User: An exposed tryptophan on a loop stands out at this site on a DUF2255 family protein from Actinomycetes. How do mutations in a nanobody against it fare?

The target is: MKELAEQSEIVMWVRRAGGPWTGRPIWVVVTGGEAYVRAAFGARSAWYRVVRGGAQAAIQVGGEVFPARLEAVGDPELIDRVSGCYRAKYALSWPGPVESIVAPEIAVTTMRLRVETSSQAETASQVEIPELPA

The starting nanobody is: QVQLVESGGGLVQPGGSLRLSCAASGFTLSDYFVSWVRQAPGEGFEWVSSINGIDRVFDGDSAKGRFTTSRDDAKNTLYLQMSNLQPEDTGVYYCATHDADGSPTRPQSWGQGTQVTVSS

Folding the sequences together gives this model.
């Protein structure tokens, strides 16, 4: 959790069952001990559609890859808190369209990102995740 | 393969207008979060504006009220209509793409830039 809060961006990998992994850089925020992400293209984002259709996920942080789960967030108060966290973390980022990710049509795409534990990893031991680029 | 080519720059007097173009090839521009960025001589980069894949435009402070960003999907081209130009708008203007699917992090692809000079 602390590492996610400190990283400017992470790489998020997703795939449909039996399909290829696809990765993209993504902003992440942490509040209340939980991590959150949003789809910058809203419902048109490819990763967002893949995840909503039932998909495997993983995150890449500092050169390490961890299995992960994504859960939709429907609570408007939590969604607003997450928007505030985006502004606090990325307000000074260049190039600076943090306002694009807090726009109302994007805010509703908020998903909770959960890194899988060792016990969950036993059931996911058959997951093959792409090697990091050299 | 993936290319962005800016054009339409030039020398203009204060108060004048220019329209910049950014033609994309090798990819579909509307699949990306795309930005106009400028750099004045001896300065860092300044974000001017952006457009996302659902046609929403985000303007930086320098663009509000003076510049209009648009995209022509049939021509796969991004435009920046600039009006009431002032000497502080002098610089090289670039278009740049962010990741096609992720968050709007640092731009990944840049054009060569087009020079805008506002001078008496």
């Amino acid at each position: 959790m602390k590492e996610l809060a400190e990283q400017s961006e992470i790489v998020m990998w997703v795939r449909r069952a039996g399909g290829p992994w696809t990765g993209r850089p993504i902003w992440v925020v942490v509040t209340g001990g939980e991590a959150y992400v949003r789809a910058a293209f809203g419902a048109r984002s490819a990763w967002y559609r893949v995840v909503r259709g039932g998909a495997q996920a993983a995150i890449q942080v500092g050169g390490e890859v961890f299995p992960a789960r994504l859960e939709a967030v429907g609570d408007p108060e939590l969604i607003d808190r997450v928007s505030g966290c985006y502004r606090a973390k990325y307000a000074l980022s260049w190039p600076g369209p943090v306002e694009s990710i807090v726009a109302p049509e994007i805010a509703v795409t908020t998903m909770r990102l959960r890194v899988e534990t060792s016990s969950q990893a036993e059931t996911a031991s058959q997951v093959e995740i792409p090697e990091l680029p050299a | 393969q993936v290319q962005l080519v800016e054009s339409g720059g030039g020398l203009v007097q204060p108060g004048g207008s220019l329209r910049l173009s950014c033609a994309a090839s090798g990819f579909t521009l509307s699949d990306y979060f795309v930005s106009w960025v400028r750099q004045a001589p001896g300065e860092g980069f300044e974000w001017v504006s952006s457009i996302n894949g659902i046609d929403r435009v985000f303007d930086g402070d320098s663009a509000k009220g003076r510049f209009t960003t648009s995209r022509d999907d049939a021509k796969n081209t991004l435009y920046l209509q600039m009006s009431n130009l002032q000497p502080e708008d002098t610089g090289v203007y670039y278009c740049a793409t962010h990741d096609a699917d992720g968050s709007p992090t640092r731009p990944q692809s840049w054009g060569q830039g087009t020079q805008v000079t506002v001078s008496s």

Expert: All structures and binding effects here are computed estimates, untested by experiment. That tryptophan is target W94, with numbering sequential along each chain rather than by an antibody scheme. Each mutant is compared with the baseline, the best design so far.

User: Binder F58 in CDR2 rests on target E99 and S100. Binder D101 in CDR3 pairs with target R24 and hydrogen-bonds to the backbone of A46 and W47. I'm curious whether F58H/D101I holds the target more firmly.

Expert: No, far less firmly in the prediction, with no reliable pose. Isoleucine cannot make aspartate's polar bonds, a plausible cause, though the histidine may share the blame.

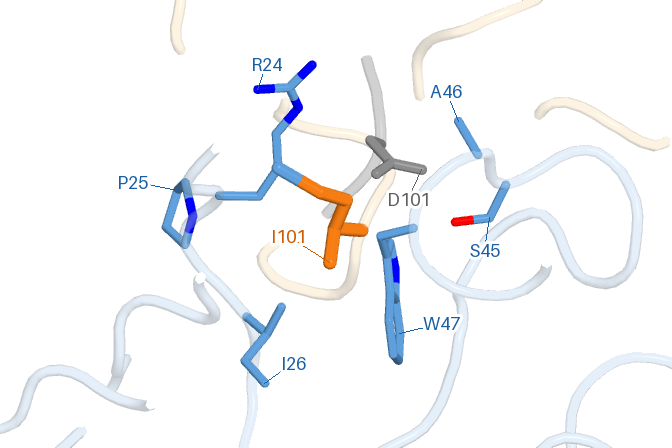
D101I near target R24, A46 and W47, with the old side chain gray, the new one orange and target residues blue. Only one of the repeated predictions is pictured each time, with dashes for its possible hydrogen bonds; the text counts only contacts that most of the models share.

User: Binder D99 in CDR3 lies against target P25. Does D99R sacrifice binding strength?

Expert: Yes, predicted strength falls sharply, and no dependable pose emerges. A long, positive side chain may be unwelcome so near target R24.

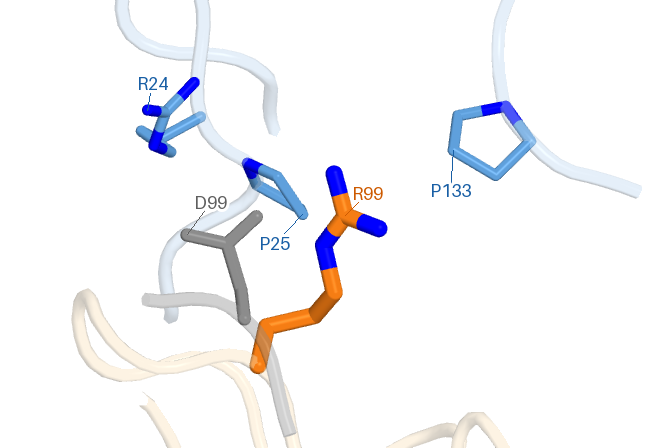
D99R with target R24 and P25.

User: Binder P107 in CDR3 sits on target W94. Is P107W an improvement?

Expert: No, it is a predicted regression, with an uncertain pose. Proline may both shape the loop and fit the indole ring compactly.

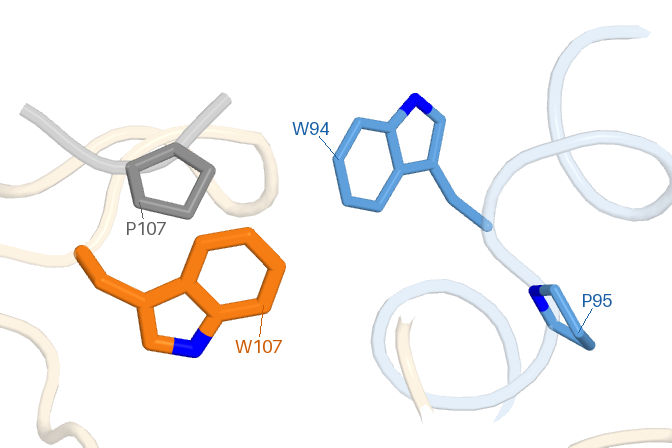
P107W with target W94 and P95.

User: In CDR3, binder H98 has no steady contact, while T105 touches target E9, P25 and W27. Does H98W/T105S tighten the hold?

Expert: Yes, the modelled hold is firmer, and this becomes the baseline. The pose shifts: binder W98 packs against target F41 and P97, and S105 hydrogen-bonds to target W27 and W94. Binder N52, D101 and S103 gain hydrogen bonds to target E105, S45 and E9 respectively. Covering a hydrophobic patch and adding polar bonds could both help, so neither mutation gets sole credit.

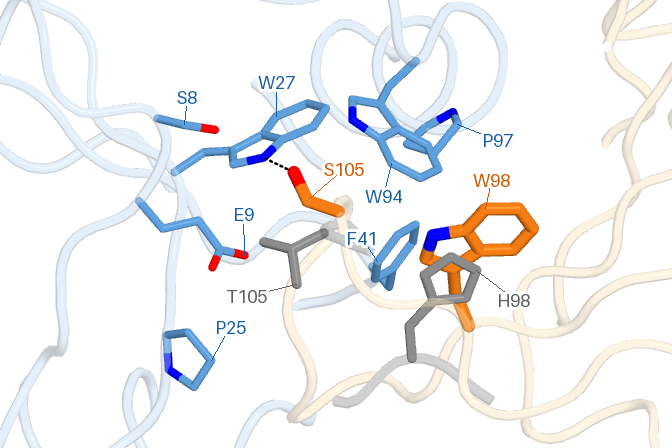
H98W/T105S with target W27, F41, W94 and P97.

User: Binder S103 in CDR3 now bonds to target E9 and touches P25. Does S103Y cost strength?

Expert: Yes, a great deal is predicted to be lost, and the pose is unreliable. Tyrosine keeps a hydroxyl, but its ring probably cannot fit where serine does.

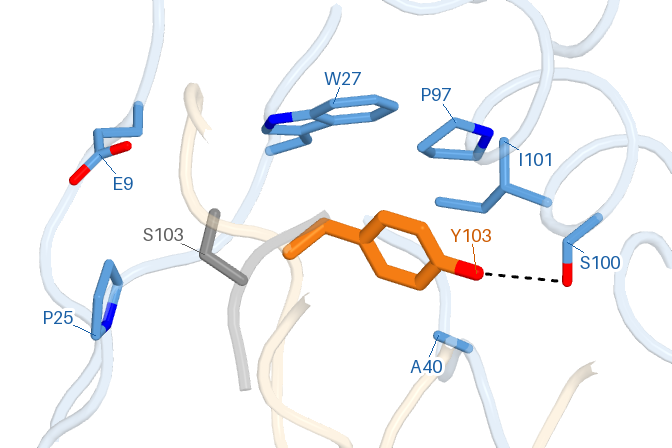
S103Y with target E9, P25 and W27.

User: Binder I54 in CDR2 leans on target E105. Does I54Y improve binding?

Expert: Yes, it is a predicted improvement and joins the baseline. Tyrosine keeps that contact, reaches target G42 and hydrogen-bonds to the backbone of A43, probably anchoring CDR2 to that loop. Binder framework residues V37, F45 and W110 also gain contact with target W94, although binder R106 loses its salt bridge to E9.

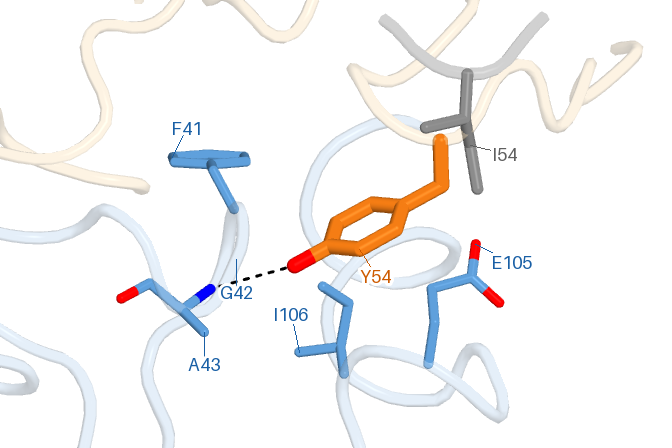
I54Y with target G42, A43 and E105.

User: With binder Y54 spanning target G42, A43 and E105, does Y54K bind more firmly?

Expert: No, less firmly by prediction. Despite the acidic E105 nearby, lysine finds no lasting contact, and binder V37 and F45 leave target W94. A rigid ring with a hydroxyl seems more useful here than a flexible charge.

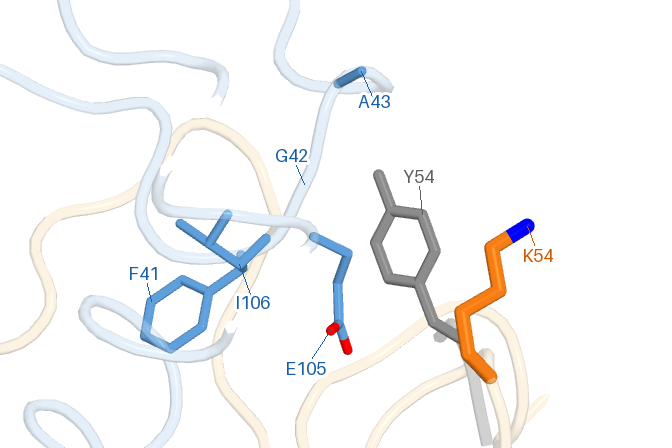
Y54K with target G42, A43 and E105.

User: Binder F33 in CDR1 covers target F41, G96, P97 and S100. Does F33M give up strength?

Expert: Yes, computed strength drops. Methionine keeps the other contacts but misses target S100, and its flexible chain may fill this space less snugly.

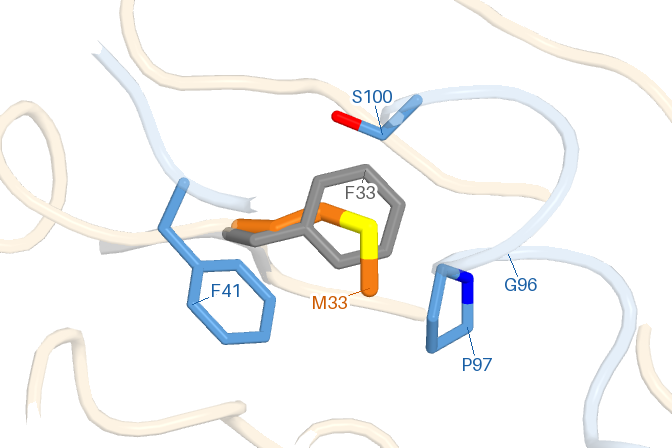
F33M with target F41, G96, P97 and S100.

User: Is F33L, on that same patch, an improvement?

Expert: No, predicted binding is about the same, so F33 stays. Leucine touches target G96, P97 and S100, while binder A100 picks up the lost contact with F41. A branched hydrophobic side chain apparently can stand in for the ring.

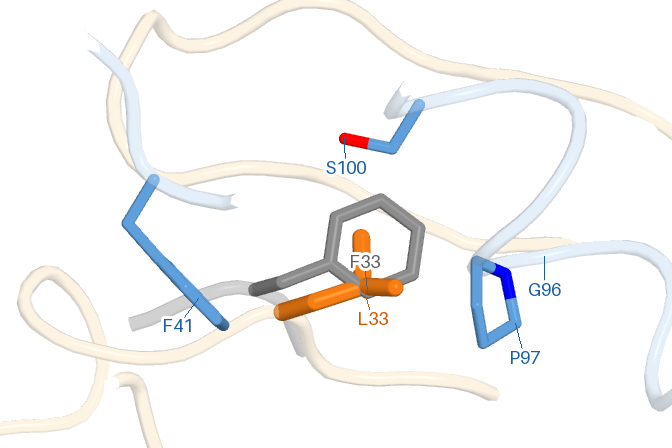
F33L with target F41, G96, P97 and S100.

User: Binder F33 covers the patch around target P97, and Y54 reaches target G42, A43 and E105. Does F33T/Y54L grip more firmly?

Expert: No, the expected grip is much weaker. Threonine touches only target F41, and leucine only E105, without the backbone hydrogen bond. Both positions lose coverage, so either could be responsible.

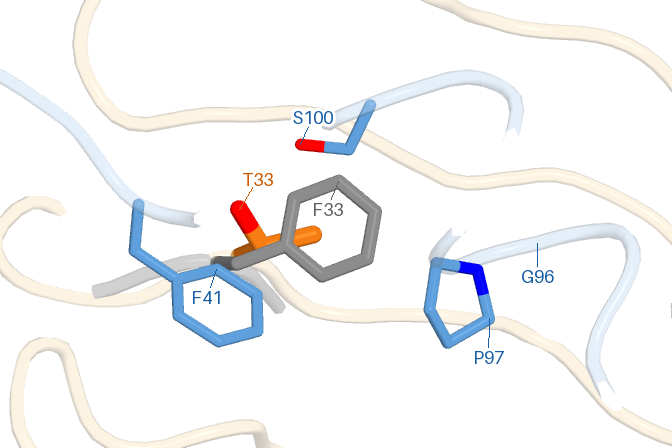
F33T with target F41, G96, P97 and S100.

User: Binder D31 in CDR1 forms a salt bridge with target R44, and S105 bonds to target E9 and W27. Does D31G/S105W sacrifice strength?

Expert: Yes, heavily in the prediction. Glycine scarcely reaches R44. Tryptophan contacts target S8, E9 and W27 and still bonds to E9, but its hydrogen bond to W27 is gone. The missing charge, the added bulk or both may outweigh the new packing.

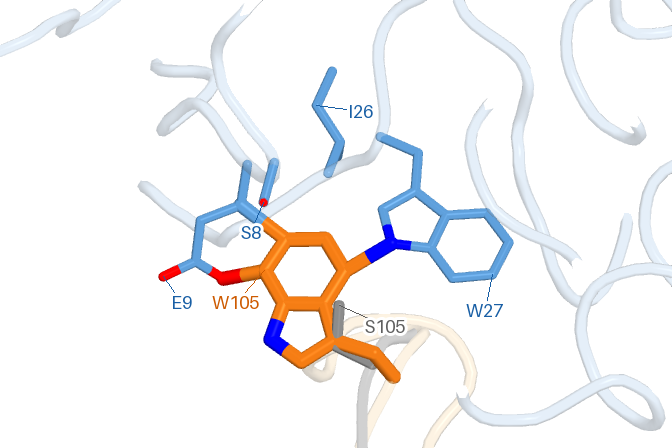
S105W with target S8, E9 and W27.

User: Binder D101 now bonds to target S45 and the A46 backbone, and S105 to target E9 and W27. Is D101E/S105T better?

Expert: No, modelled binding is neither better nor worse, and the baseline stands. Both replacements keep those bonds, probably because the carboxylate and hydroxyl survive. Glutamate also forms a salt bridge with target R24, without a net gain for the pair.

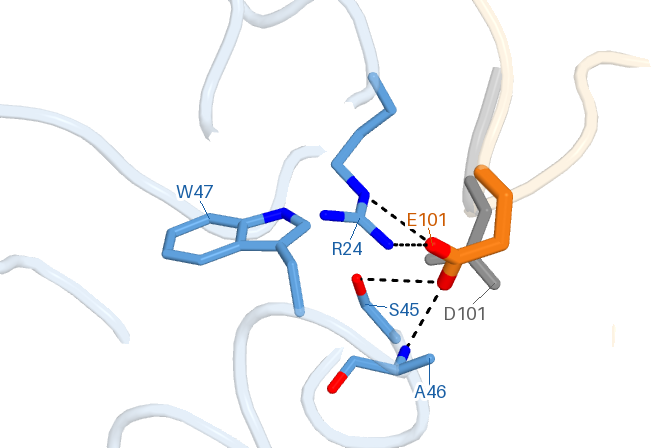
D101E with target R24, S45 and A46.

User: What about S105I, at the binder serine bonded to target E9 and W27? Is the target held more firmly?

Expert: No, far less firmly by prediction. Isoleucine touches target E9, W27 and W94 but hydrogen-bonds to none, and the salt bridge from binder D31 disappears. Since the similarly branched threonine is tolerated alongside D101E, the missing hydroxyl is the likely problem.

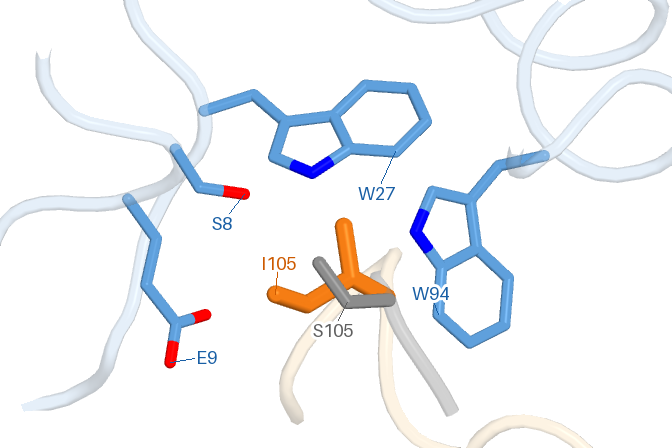
S105I with target E9, W27 and W94.

User: Binder F58 lies across target E99, S100 and A103, and binder A100 in CDR3 touches target S45. Does F58R/A100L cost strength?

Expert: Yes, predicted strength declines. Arginine touches only target E99, with no salt bridge, and leucine contacts F41 instead of S45. Binder V37, F45 and W98 all lose target W94, suggesting that one or both mutations unseat the nanobody slightly.

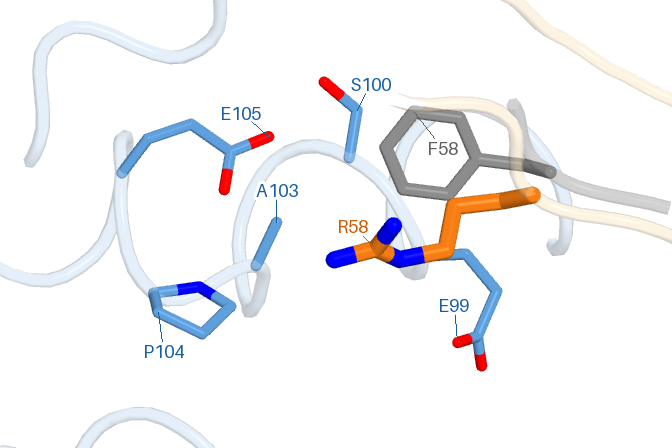
F58R with target E99, S100 and A103.

User: Binder D31 pairs with target R44, and F33 sits on the patch around target F41 and P97. Is D31Q/F33W an improvement?

Expert: No, it is a large predicted regression with no trustworthy pose. Glutamine removes the charge and tryptophan may overfill the patch, but their effects cannot be separated.

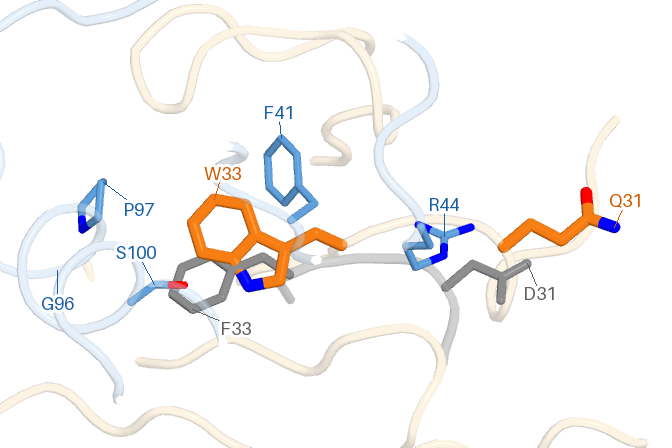
D31Q/F33W with target F41, R44 and P97.

User: Binder D101 bonds to target S45 and A46, while S103 bonds to target E9 beside P25. Does D101N/S103T give a firmer hold?

Expert: No, the computed hold is far weaker. Threonine keeps serine's contacts, and asparagine loses target S45 but bonds to R24, A46 and W47. Binder V37, F45 and W98 come away from target W94. The lost charge or the extra methyl could matter, though the local contacts hardly explain so large a drop.

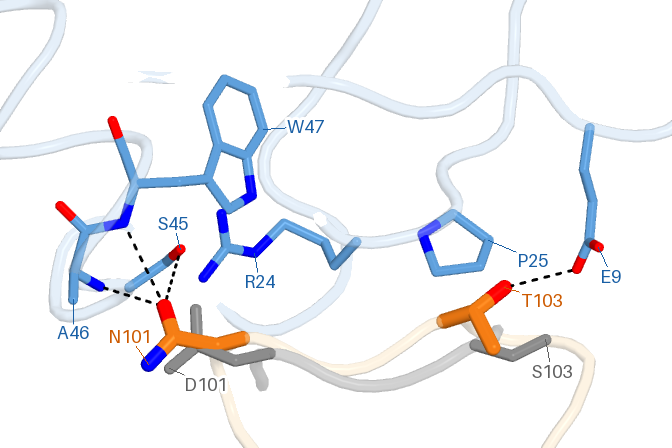
D101N/S103T with target E9, R24, P25, S45 and A46.

User: Binder P107 still rests on target W94. Does P107E sacrifice strength?

Expert: Yes, predicted strength drops steeply, with no dependable pose. As with tryptophan here, losing proline's rigidity and compact fit is a likely cause, and a charge against the indole may add to it.

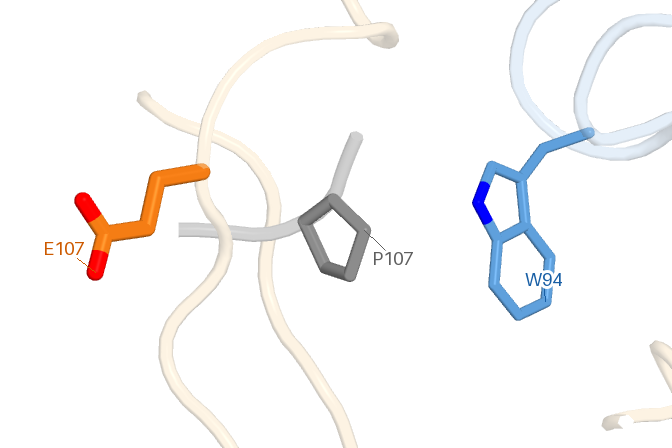
P107E laid onto the baseline's pose, with target W94.

User: Binder S103 bonds to target E9 and touches P25. Does S103A improve binding?

Expert: No, it is a predicted regression. Alanine keeps the P25 contact but cannot hydrogen-bond to E9. Together with the tyrosine result, this suggests the position needs both small size and a hydroxyl.

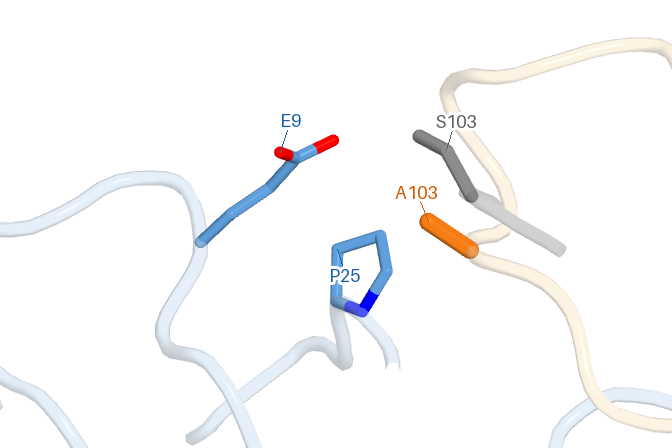
S103A with target E9 and P25.

User: Which design is best overall?

Expert: The one carrying I54Y/H98W/T105S, which has a confidently modelled interface and is predicted to bind far better than the starting nanobody.

Its sequence is: QVQLVESGGGLVQPGGSLRLSCAASGFTLSDYFVSWVRQAPGEGFEWVSSINGYDRVFDGDSAKGRFTTSRDDAKNTLYLQMSNLQPEDTGVYYCATWDADGSPSRPQSWGQGTQVTVSS

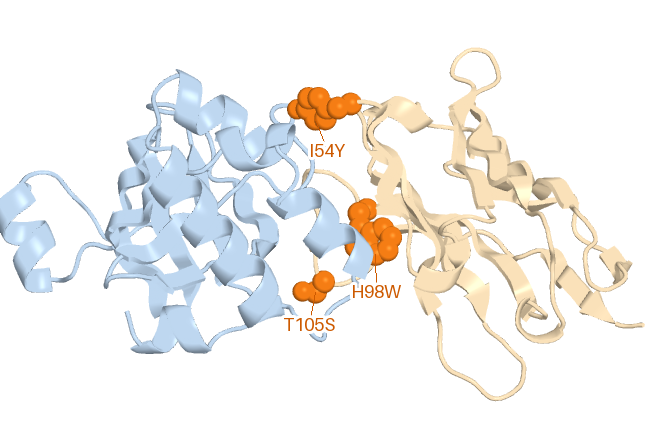
The final complex, with the target pale blue, the binder pale orange and side chains that differ from the start as orange spheres.

User: What does this target want from a binder?

Expert: The predictions favor a hydrophobic core over target F41 and the stretch from W94 to P97. Binder W98 and P107 meet target W94, together with framework V37, F45, W47 and W110, and several weaker mutants lose part of that contact. Binder position 33 suits phenylalanine or leucine.

Around this core, they favor tyrosine at binder 54 for the target's G42 and A43, and small hydroxyl side chains near target E9 and W27: serine at binder 103, and serine or threonine at 105. Binder N52 and R56 engage target E105. Acids at binder 31 and 101, facing target R44 and S45, and phenylalanine at 58 look worth keeping, though that evidence comes only from paired mutations.

They disfavor replacing binder P107, putting bulk at 103 or 105, removing either hydroxyl, and placing lysine at 54 or, in the starting design, arginine at 99 just because a charge might find a partner.